# Reading a nanobody interface on a LysR regulator

The target is a LysR family transcriptional regulator from bacteria, possibly just one domain of the protein.

Target sequence: MELRHLKYFVTVAEELSFSRAAVRLDISQPTLSRQIKNLEDELNVVLFLRQSDGLILTEGGKFFLEQSKRYFTSQSCRRANPQGSLH

Our nanobody (VHH) starts as: DVQLVESGGGSVQAGGSLRLSCAASGKTSIIRIMGWFRQAPGKEREGVAAGVIGEKLTYYADSVKGRFTVSLDNAENTVYLQMNSLKPEDTALYYCAAARPGGYEILEPEDYAYWGQGTQVTVSS

Backbone model:
């Protein structure tokens, strides 16, 4: 799993829209959607669900969002946890 | 490599109840979404109810909200559909379906890779 995929995920979670997130990331919506699908399959976790009335974040998605944001905060401070997790 | 078997269908008078069961076997560890679909004669297959394994999220078609309840038993790889206050328009062949993560339209049949054979529900007036 690469940093790019975490950035894609966080952007979709903030926008709750593949279209708006794709614009923000300057990539196509099909590419973004495929990358998120691959991430979910790799994690074996449903992060988002689409319904007729919009995109929502699952509880697993909320947890992964929290972990992803901790990672970016650690990168901003330029320090890695020696145990391979965020500080 | 995932097999789904429905049971619990039958005939009931309007206002009655039925409980459908669907047991999953095979490589069930990759299944994170399970749902119920139905198809009446001459109609398109439509989503009825679905849930995400390990989540408290459940989704229902508007036509069944308040009457049907979907529940998942992770320990037995089984999904249930409790159908109360049944109406003649609920008459259909009911299918169990399952999906890996990455299908986002939880009530859309195209997002499901695994299907059961169906169980008939008939509601007489």
């Amino acid at each position: 799993m690469e940093l790019r995929h975490l950035k894609y995920f966080v952007t979709v979670a903030e926008e709750l829209s593949f279209s708006r997130a794709a614009v923000r990331l300057d990539i196509s919506q099909p590419t973004l959607s495929r990358q998120i699908k691959n991430l979910e399959d790799e994690l074996n976790v449903v992060l988002f669900l689409r319904q007729s009335d919009g995109l929502i974040l699952t509880e697993g998605g909320k947890f992964f969002l929290e972990q992803s944001k901790r990672y970016f905060t650690s990168q901003s401070c330029r320090r890695a946890n020696p145990q391979g997790s965020l500080h | 490599d995932v097999q789904l078997v429905e049971s619990g269908g039958g005939s009931v008078q309007a206002g009655g109840s039925l409980r459908l069961s669907c047991a999953a076997s095979g490589k069930t560890s990759i299944i994170r979404i399970m749902g119920w679909f139905r198809q009446a004669p001459g109609k398109e297959r439509e989503g009825v109810a679905a849930g995400v394994i390990g989540e408290k999220l459940t989704y229902y078609a508007d036509s069944v909200k308040g009457r049907f309840t979907v529940s998942l038993d992770n320990a037995e790889n089984t999904v249930y559909l409790q159908m109360n206050s049944l109406k003649p328009e609920d008459t259909a062949l009911y299918y169990c379906a399952a999906a890996r993560p990455g299908g986002y339209e939880i009530l859309e049949p195209e997002d499901y890779a695994y299907w059961g054979q169906g169980t008939q529900v008939t509601v007489s007036s």

The target's site combines helical residues (including F18, I36, K37, E40 and E59), a loop (N44 to V46) and strands (F48 to Q51, and I56). Numbering runs sequentially along each chain, with no antibody scheme.

Every structure and outcome here is computed, and no affinity has been measured. Each mutant is made from, and compared with, the current lead, initially the starting nanobody. Substitutions are always in the binder.

## The CDRs along the target's loop and strands

What's P101N+E105G likely to do to binding? In CDR3, P101 nestles against target E40, N44, V45 and V46, while E105 rests on target R50.

Prediction: Likely diminish it sharply. No reliable pose emerges. Trading a rigid proline away and adding a glycine may leave CDR3 too floppy.

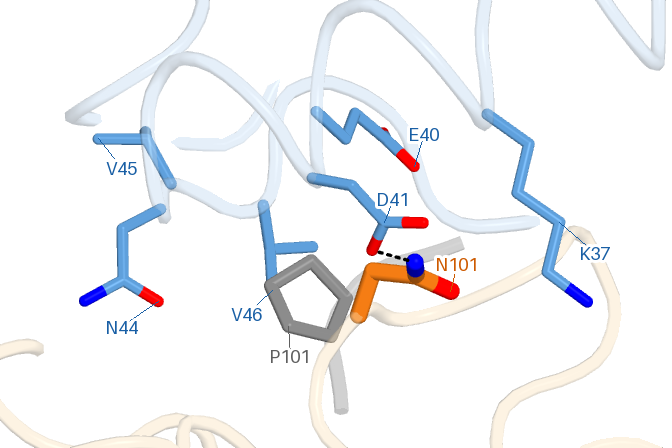
P101N near target E40 and N44 to V46, with the old side chain gray, the new one orange and target residues blue, as in the other close-ups. The close-ups each come from a single predicted structure, whose polar contacts are dashed; a bond that most other predictions lack is treated as absent in the text.

Would I33L+P101I count as affinity maturation? I33, in CDR1, shares target V46 with P101.

Prediction: No, it erodes affinity badly. The binding mode becomes uncertain. Both replacements are hydrophobic, so shape may matter more here than greasiness.

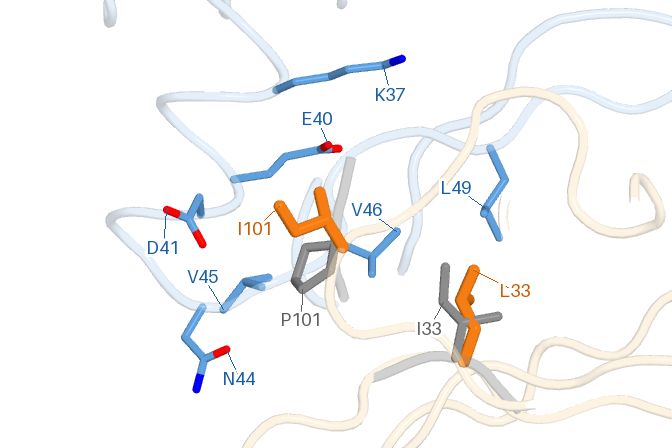
I33L+P101I with target E40, N44, V46 and L49.

So if I introduce E55R+G102S+E105G, does binding go down? E55, in CDR2, lies against target T58 and E59 and hydrogen-bonds to the backbone of E59 and G60. G102's backbone bonds to target E40, and E105 meets target R50.

Prediction: Yes, it drops steeply. The complex cannot be placed with confidence. Arginine might seem suited to target E59, but it cannot accept backbone hydrogen bonds as glutamate can. That is one possible cause among three changes.

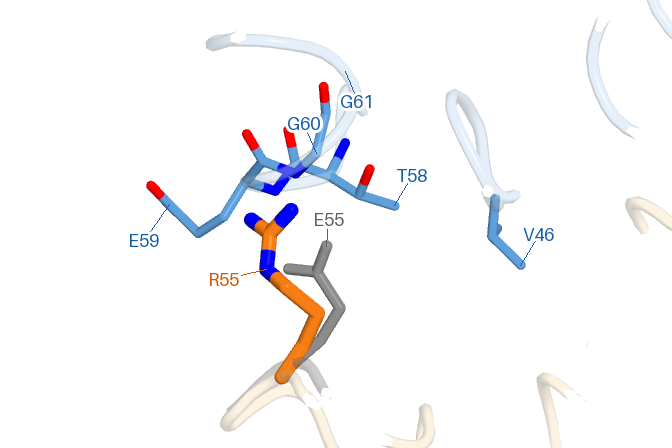
E55R, laid onto the earlier design's pose, near target T58, E59 and G60.

What should R32H+Y59L do to binding? R32 leans on target N44, and Y59 covers target L49 and Q51.

Prediction: Likely diminish it. The pose is unresolved, though shorter side chains may simply fall short of their partners.

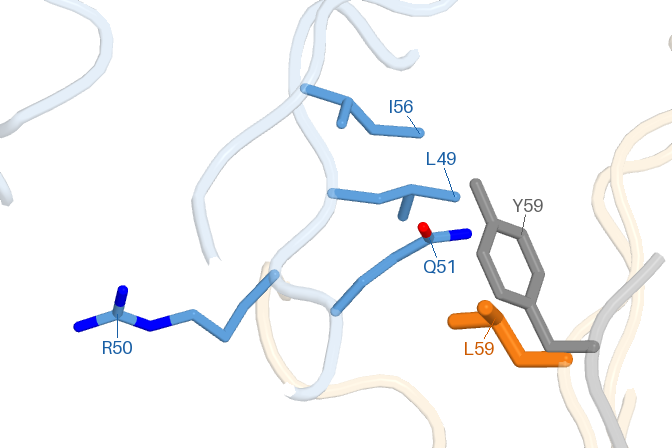
Y59L beside target L49, R50, Q51 and I56.

Is I33F+V52D an affinity-maturing change? Both original residues press on target V46.

Prediction: No, affinity falls a long way. There is no dependable pose. A bulky ring and a charge are plausibly poor partners for a small hydrophobic patch.

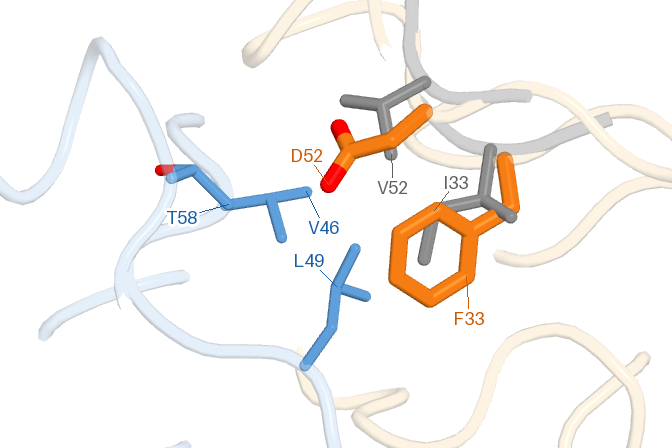
I33F+V52D, laid onto the earlier design's pose, around target V46, L49 and T58.

## CDR3 at the helical face, and its CDR neighbours

Does binding go down with P101N+Y104W? P101 sits on the target loop. Y104 touches target F18 and F48, hydrogen-bonds to E40 and pairs backbones with R50.

Prediction: Yes, it drops heavily. No clear arrangement is found. Tryptophan may be too large, but P101N also featured in an earlier loss.

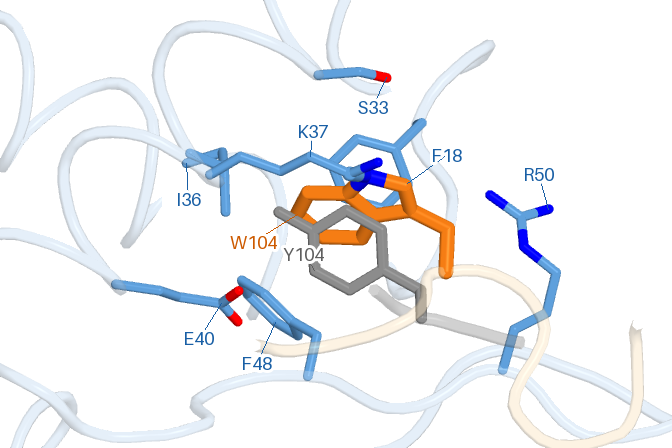
Y104W among target F18, I36, E40, F48 and R50.

How is I33T+G103D likely to affect binding? I33 contacts target V46, while G103 only grazes target L49.

Prediction: Likely weaken it greatly. The docking is unsettled. Threonine offers less hydrophobic surface, and aspartate could be repelled by target E40.

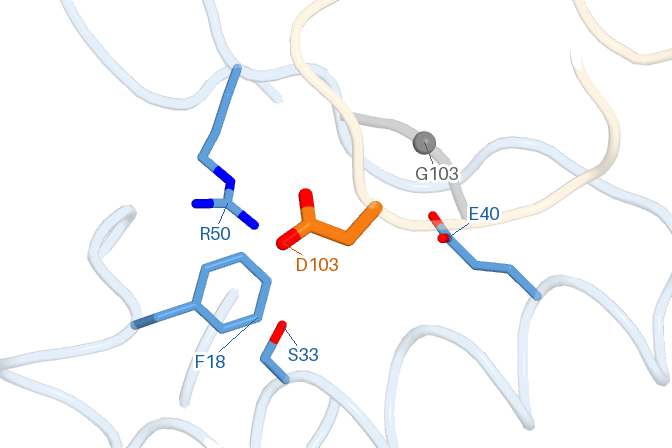
G103D, laid onto the earlier design's pose, near target F18, S33, E40 and R50.

Would S29R+K56S+G103L mature affinity? S29's backbone bonds to target N44, K56 has no lasting partner, and G103 brushes target L49.

Prediction: Yes, it matures affinity, and this becomes the current lead. R29 keeps the backbone bond, L103 still only skims L49, and S56 gains a hydrogen bond to target E59. That bond may help, though no substitution is tested alone.

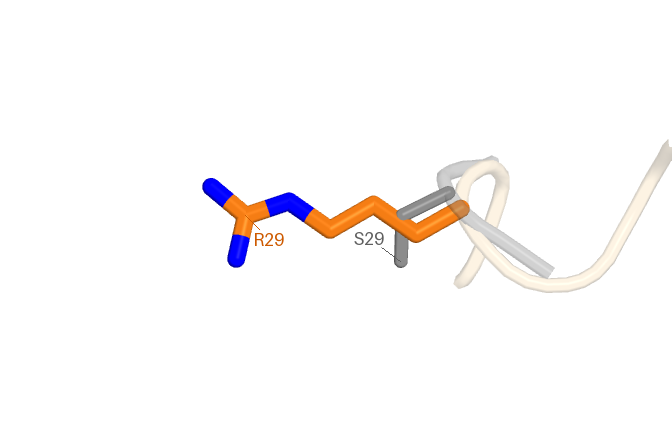
S29R, with no target residue close enough to be drawn.

If I add L57Y+Y104F, does binding go down? L57 now lightly touches target I56 and T58. Y104 contacts target F18, E40 and F48, bonding to E40 and the backbone of R50.

Prediction: No, it goes up, and both substitutions carry forward. F104 keeps only the backbone pairing, while binder L103 settles against target F18 and S33. Y57 just reaches target E59, S56 adds a backbone bond to it, and Y59 leaves target Q51. Removing tyrosine's hydroxyl may let CDR3 repack more favorably.

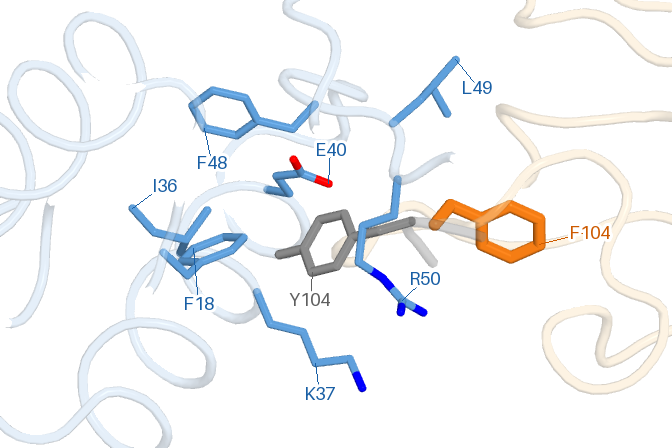
Y104F with target F18, E40, F48 and R50.

## The turn beside target E40 and the flanking contacts

What's I30H+E55S+P101V likely to do? I30 glances off target N44, E55 holds the backbone of target E59 and G60, and P101 fits against the target loop.

Prediction: Likely diminish binding severely. The pose cannot be trusted. Serine removes a like-charge approach to E59 but probably cannot reach that backbone, and valine lacks proline's ring.

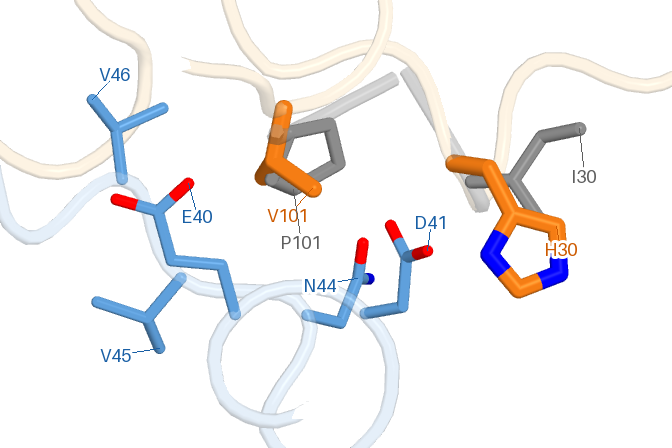
I30H+P101V near target E40 and N44 to V46.

Would R32Q+P101F be considered affinity-maturing? Both original residues touch target N44, with P101 also meeting E40, V45 and V46.

Prediction: No, it erodes affinity greatly. No convincing complex appears. Phenylalanine may overfill the space that proline occupies.

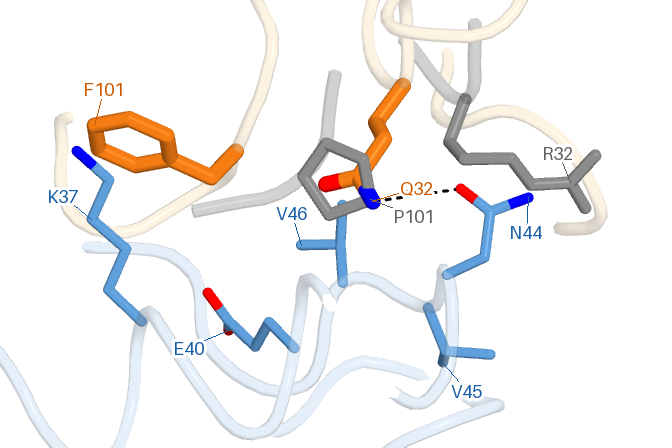
R32Q+P101F with target E40 and N44 to V46.

Does P101N+F104G lower binding? P101 lies along the target's E40 to V46 stretch, and F104 pairs backbones with target R50.

Prediction: Yes, it plunges. N101 finds target K37 and bonds to D41, but G104 scarcely meets R50, and binder G102 and L103 lose their backbone bonds to target E40. Gains elsewhere, including binder Y59 bonding to target Q51, apparently cannot offset a displaced CDR3.

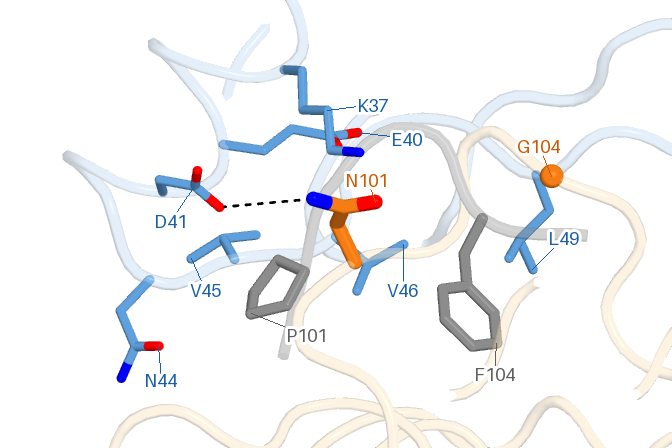
P101N+F104G near target K37, E40, D41 and V46.

What might S56D+G102R do to binding? S56 hydrogen-bonds to target E59, and G102's backbone to target E40.

Prediction: Likely cut it sharply. D56 has no stable contact, and R102 ends up near the positive target K37. Despite new contacts from binder Y57 and P101, both charges seem poorly matched to their surroundings.

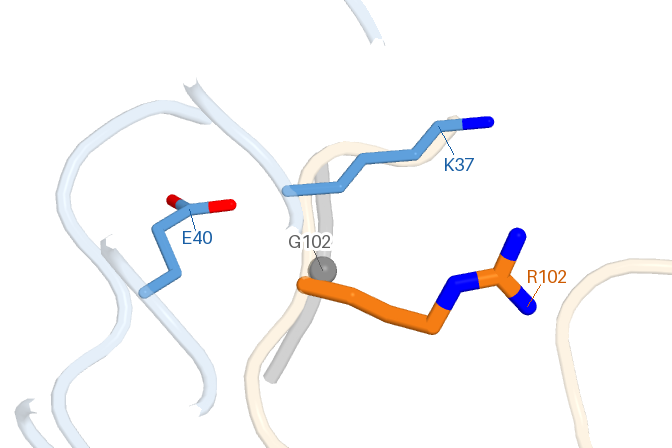
G102R beside target K37 and E40.

Does P101S+G102D mature affinity? This proline and glycine hold the target loop and E40, respectively.

Prediction: No, it costs a great deal of affinity. The placement is uncertain. The pair may shape a turn that serine and aspartate cannot reproduce.

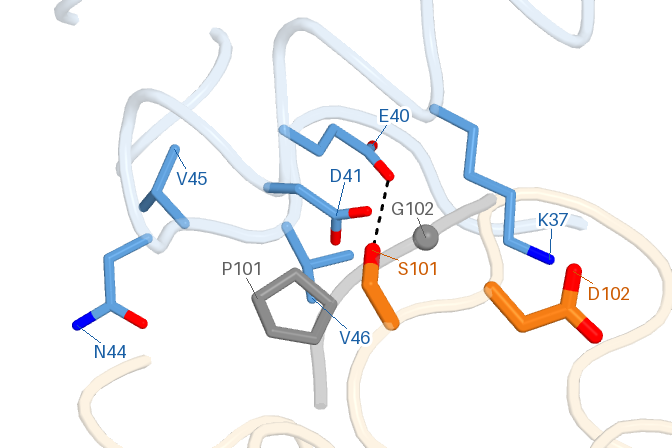
P101S+G102D near target K37, E40, D41 and V46.

So with E55R+L103W, does binding go down? E55 grips the target's T58 to G60 stretch. L103 nests among target F18, S33, I36, K37 and F48, with backbone bonds to E40 and R50.

Prediction: Yes, dramatically. No credible pose results. Tryptophan could crowd the pocket, while arginine again gives up glutamate's hydrogen-bond acceptors.

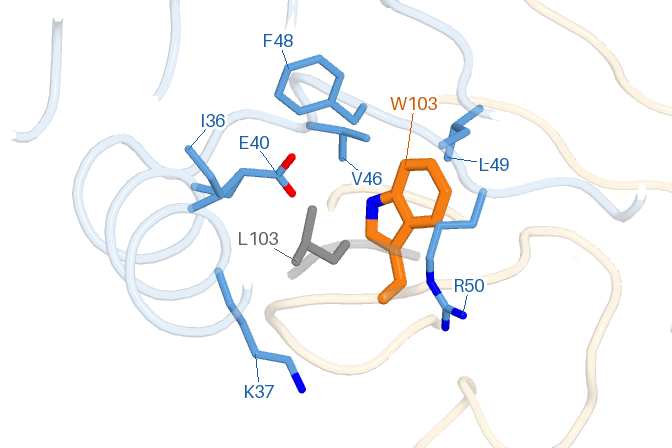
L103W, laid onto the earlier design's pose, among target I36, K37, E40 and F48.

What's G102A+E105D likely to do to binding? G102 bonds to target E40, and E105 lies along target R50.

Prediction: Likely diminish it greatly, conservative as it looks. A102 hardly touches E40, D105 loses hold of R50, and binder L103 slips off target S33 and I36. One carbon added here and one removed there may be enough to unseat the loop.

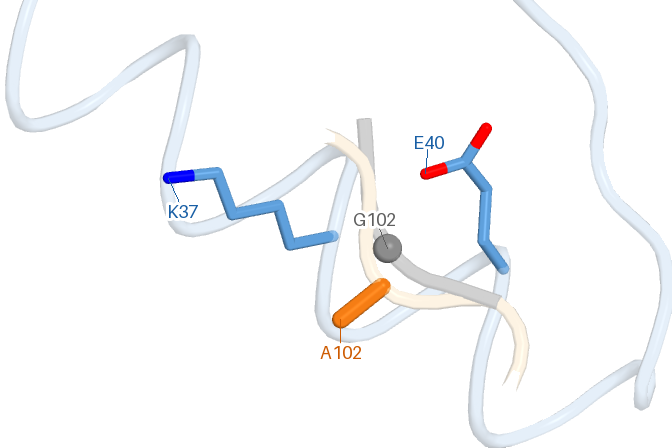
G102A next to target K37 and E40.

Would R29S+R32K+G102I improve affinity? R29's backbone and R32 both engage target N44, while G102 bonds to target E40.

Prediction: No, it erodes affinity severely. The pose is left in doubt. Serine at 29 was compatible with the starting pose, so suspicion falls more on R32K or the branched isoleucine.

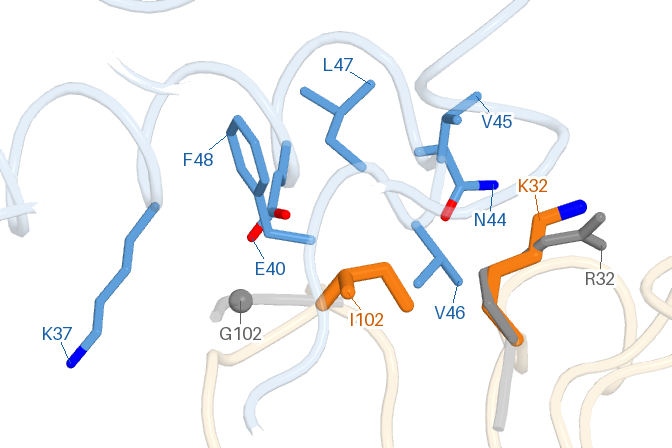
R32K+G102I near target E40, N44 and V46.

## CDR2 across the target's strands

If I introduce Y57V+Y59N, does binding go down? Y57 makes only a glancing contact with target E59, and Y59 rests on target L49.

Prediction: No, it goes up, making this the current lead. V57 fits against target L49 and I56, and N59 hydrogen-bonds to target Q51 and the backbone of R50. Binder F104 now meets target F18, I36 and K37, although S56 loses its bonds to target E59. Smaller side chains probably let CDR2 sit closer to the strands.

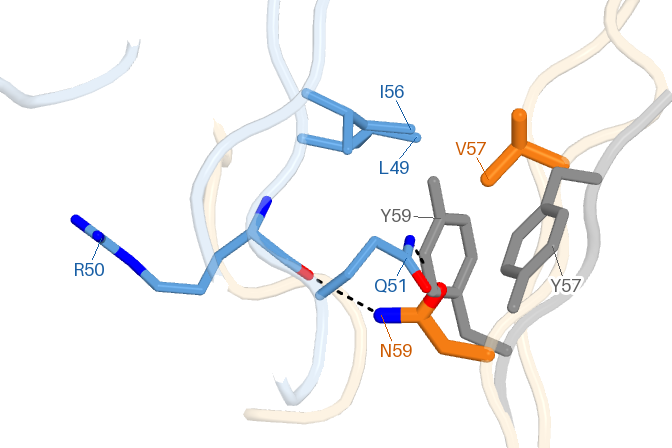
Y57V+Y59N beside target L49, R50, Q51 and I56, with the old binder laid onto the new pose.

What's I31V+N59Y likely to do to binding? I31 has no regular partner, while N59 bonds to target R50 and Q51.

Prediction: Likely diminish it. V31 also stays out of contact. Y59 returns to target L49 and S56 to target E59, but V57 loses target L49 and I56, and F104 leaves target F18. This suggests that asparagine supports the closer fit, though an indirect effect of I31V remains possible.

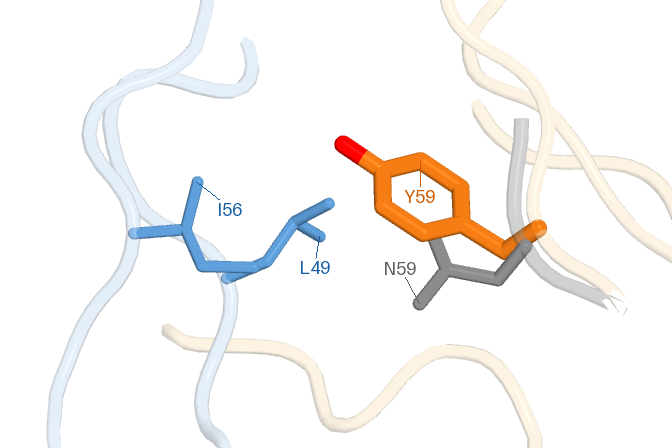
N59Y near target L49 and I56, with the old binder laid onto the new pose.

## What this target wants

The best design carries S29R+K56S+L57V+Y59N+G103L+Y104F. It has a confidently modelled interface and is predicted to bind far better than the start.

Final sequence: DVQLVESGGGSVQAGGSLRLSCAASGKTRIIRIMGWFRQAPGKEREGVAAGVIGESVTNYADSVKGRFTVSLDNAENTVYLQMNSLKPEDTALYYCAAARPGLFEILEPEDYAYWGQGTQVTVSS

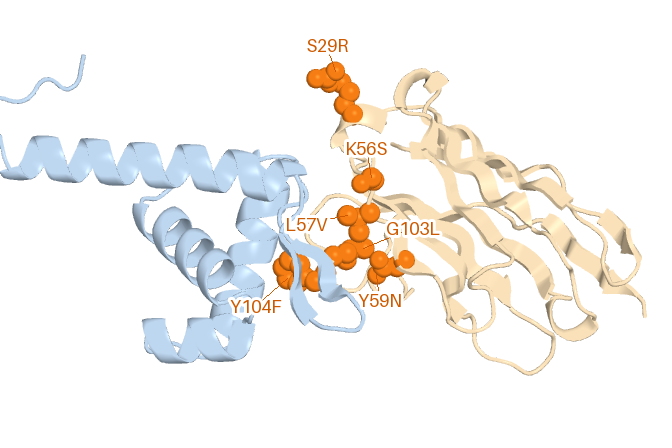
The final complex, with the target pale blue, the binder pale orange and side chains that differ from the start as orange spheres.

The predictions favor keeping P101 and G102 against target E40 and the adjoining loop. Every mutant altering either fares far worse, though always alongside other substitutions. They also favor a medium-to-large hydrophobe in the pocket around target F18, I36 and F48. Binder L103 fills it in an intermediate lead and F104 in the final one, where F104 also pairs backbones with target R50. On either side, binder R100 and E105 form salt bridges with target D41 and R50.

Target V46 and L49 suit compact hydrophobes: binder I33, V52, V57 and I106. The polar edges suit binder R32 against target N44, E55 on the backbone of target E59 and G60, and a short amide, N59, at target R50 and Q51.

The patterns to avoid, all inferred from combined substitutions, are tryptophan at binder 103 or 104, any side chain at 102, polar residues facing target V46, and shortening or replacing the glutamates at binder 55 and 105.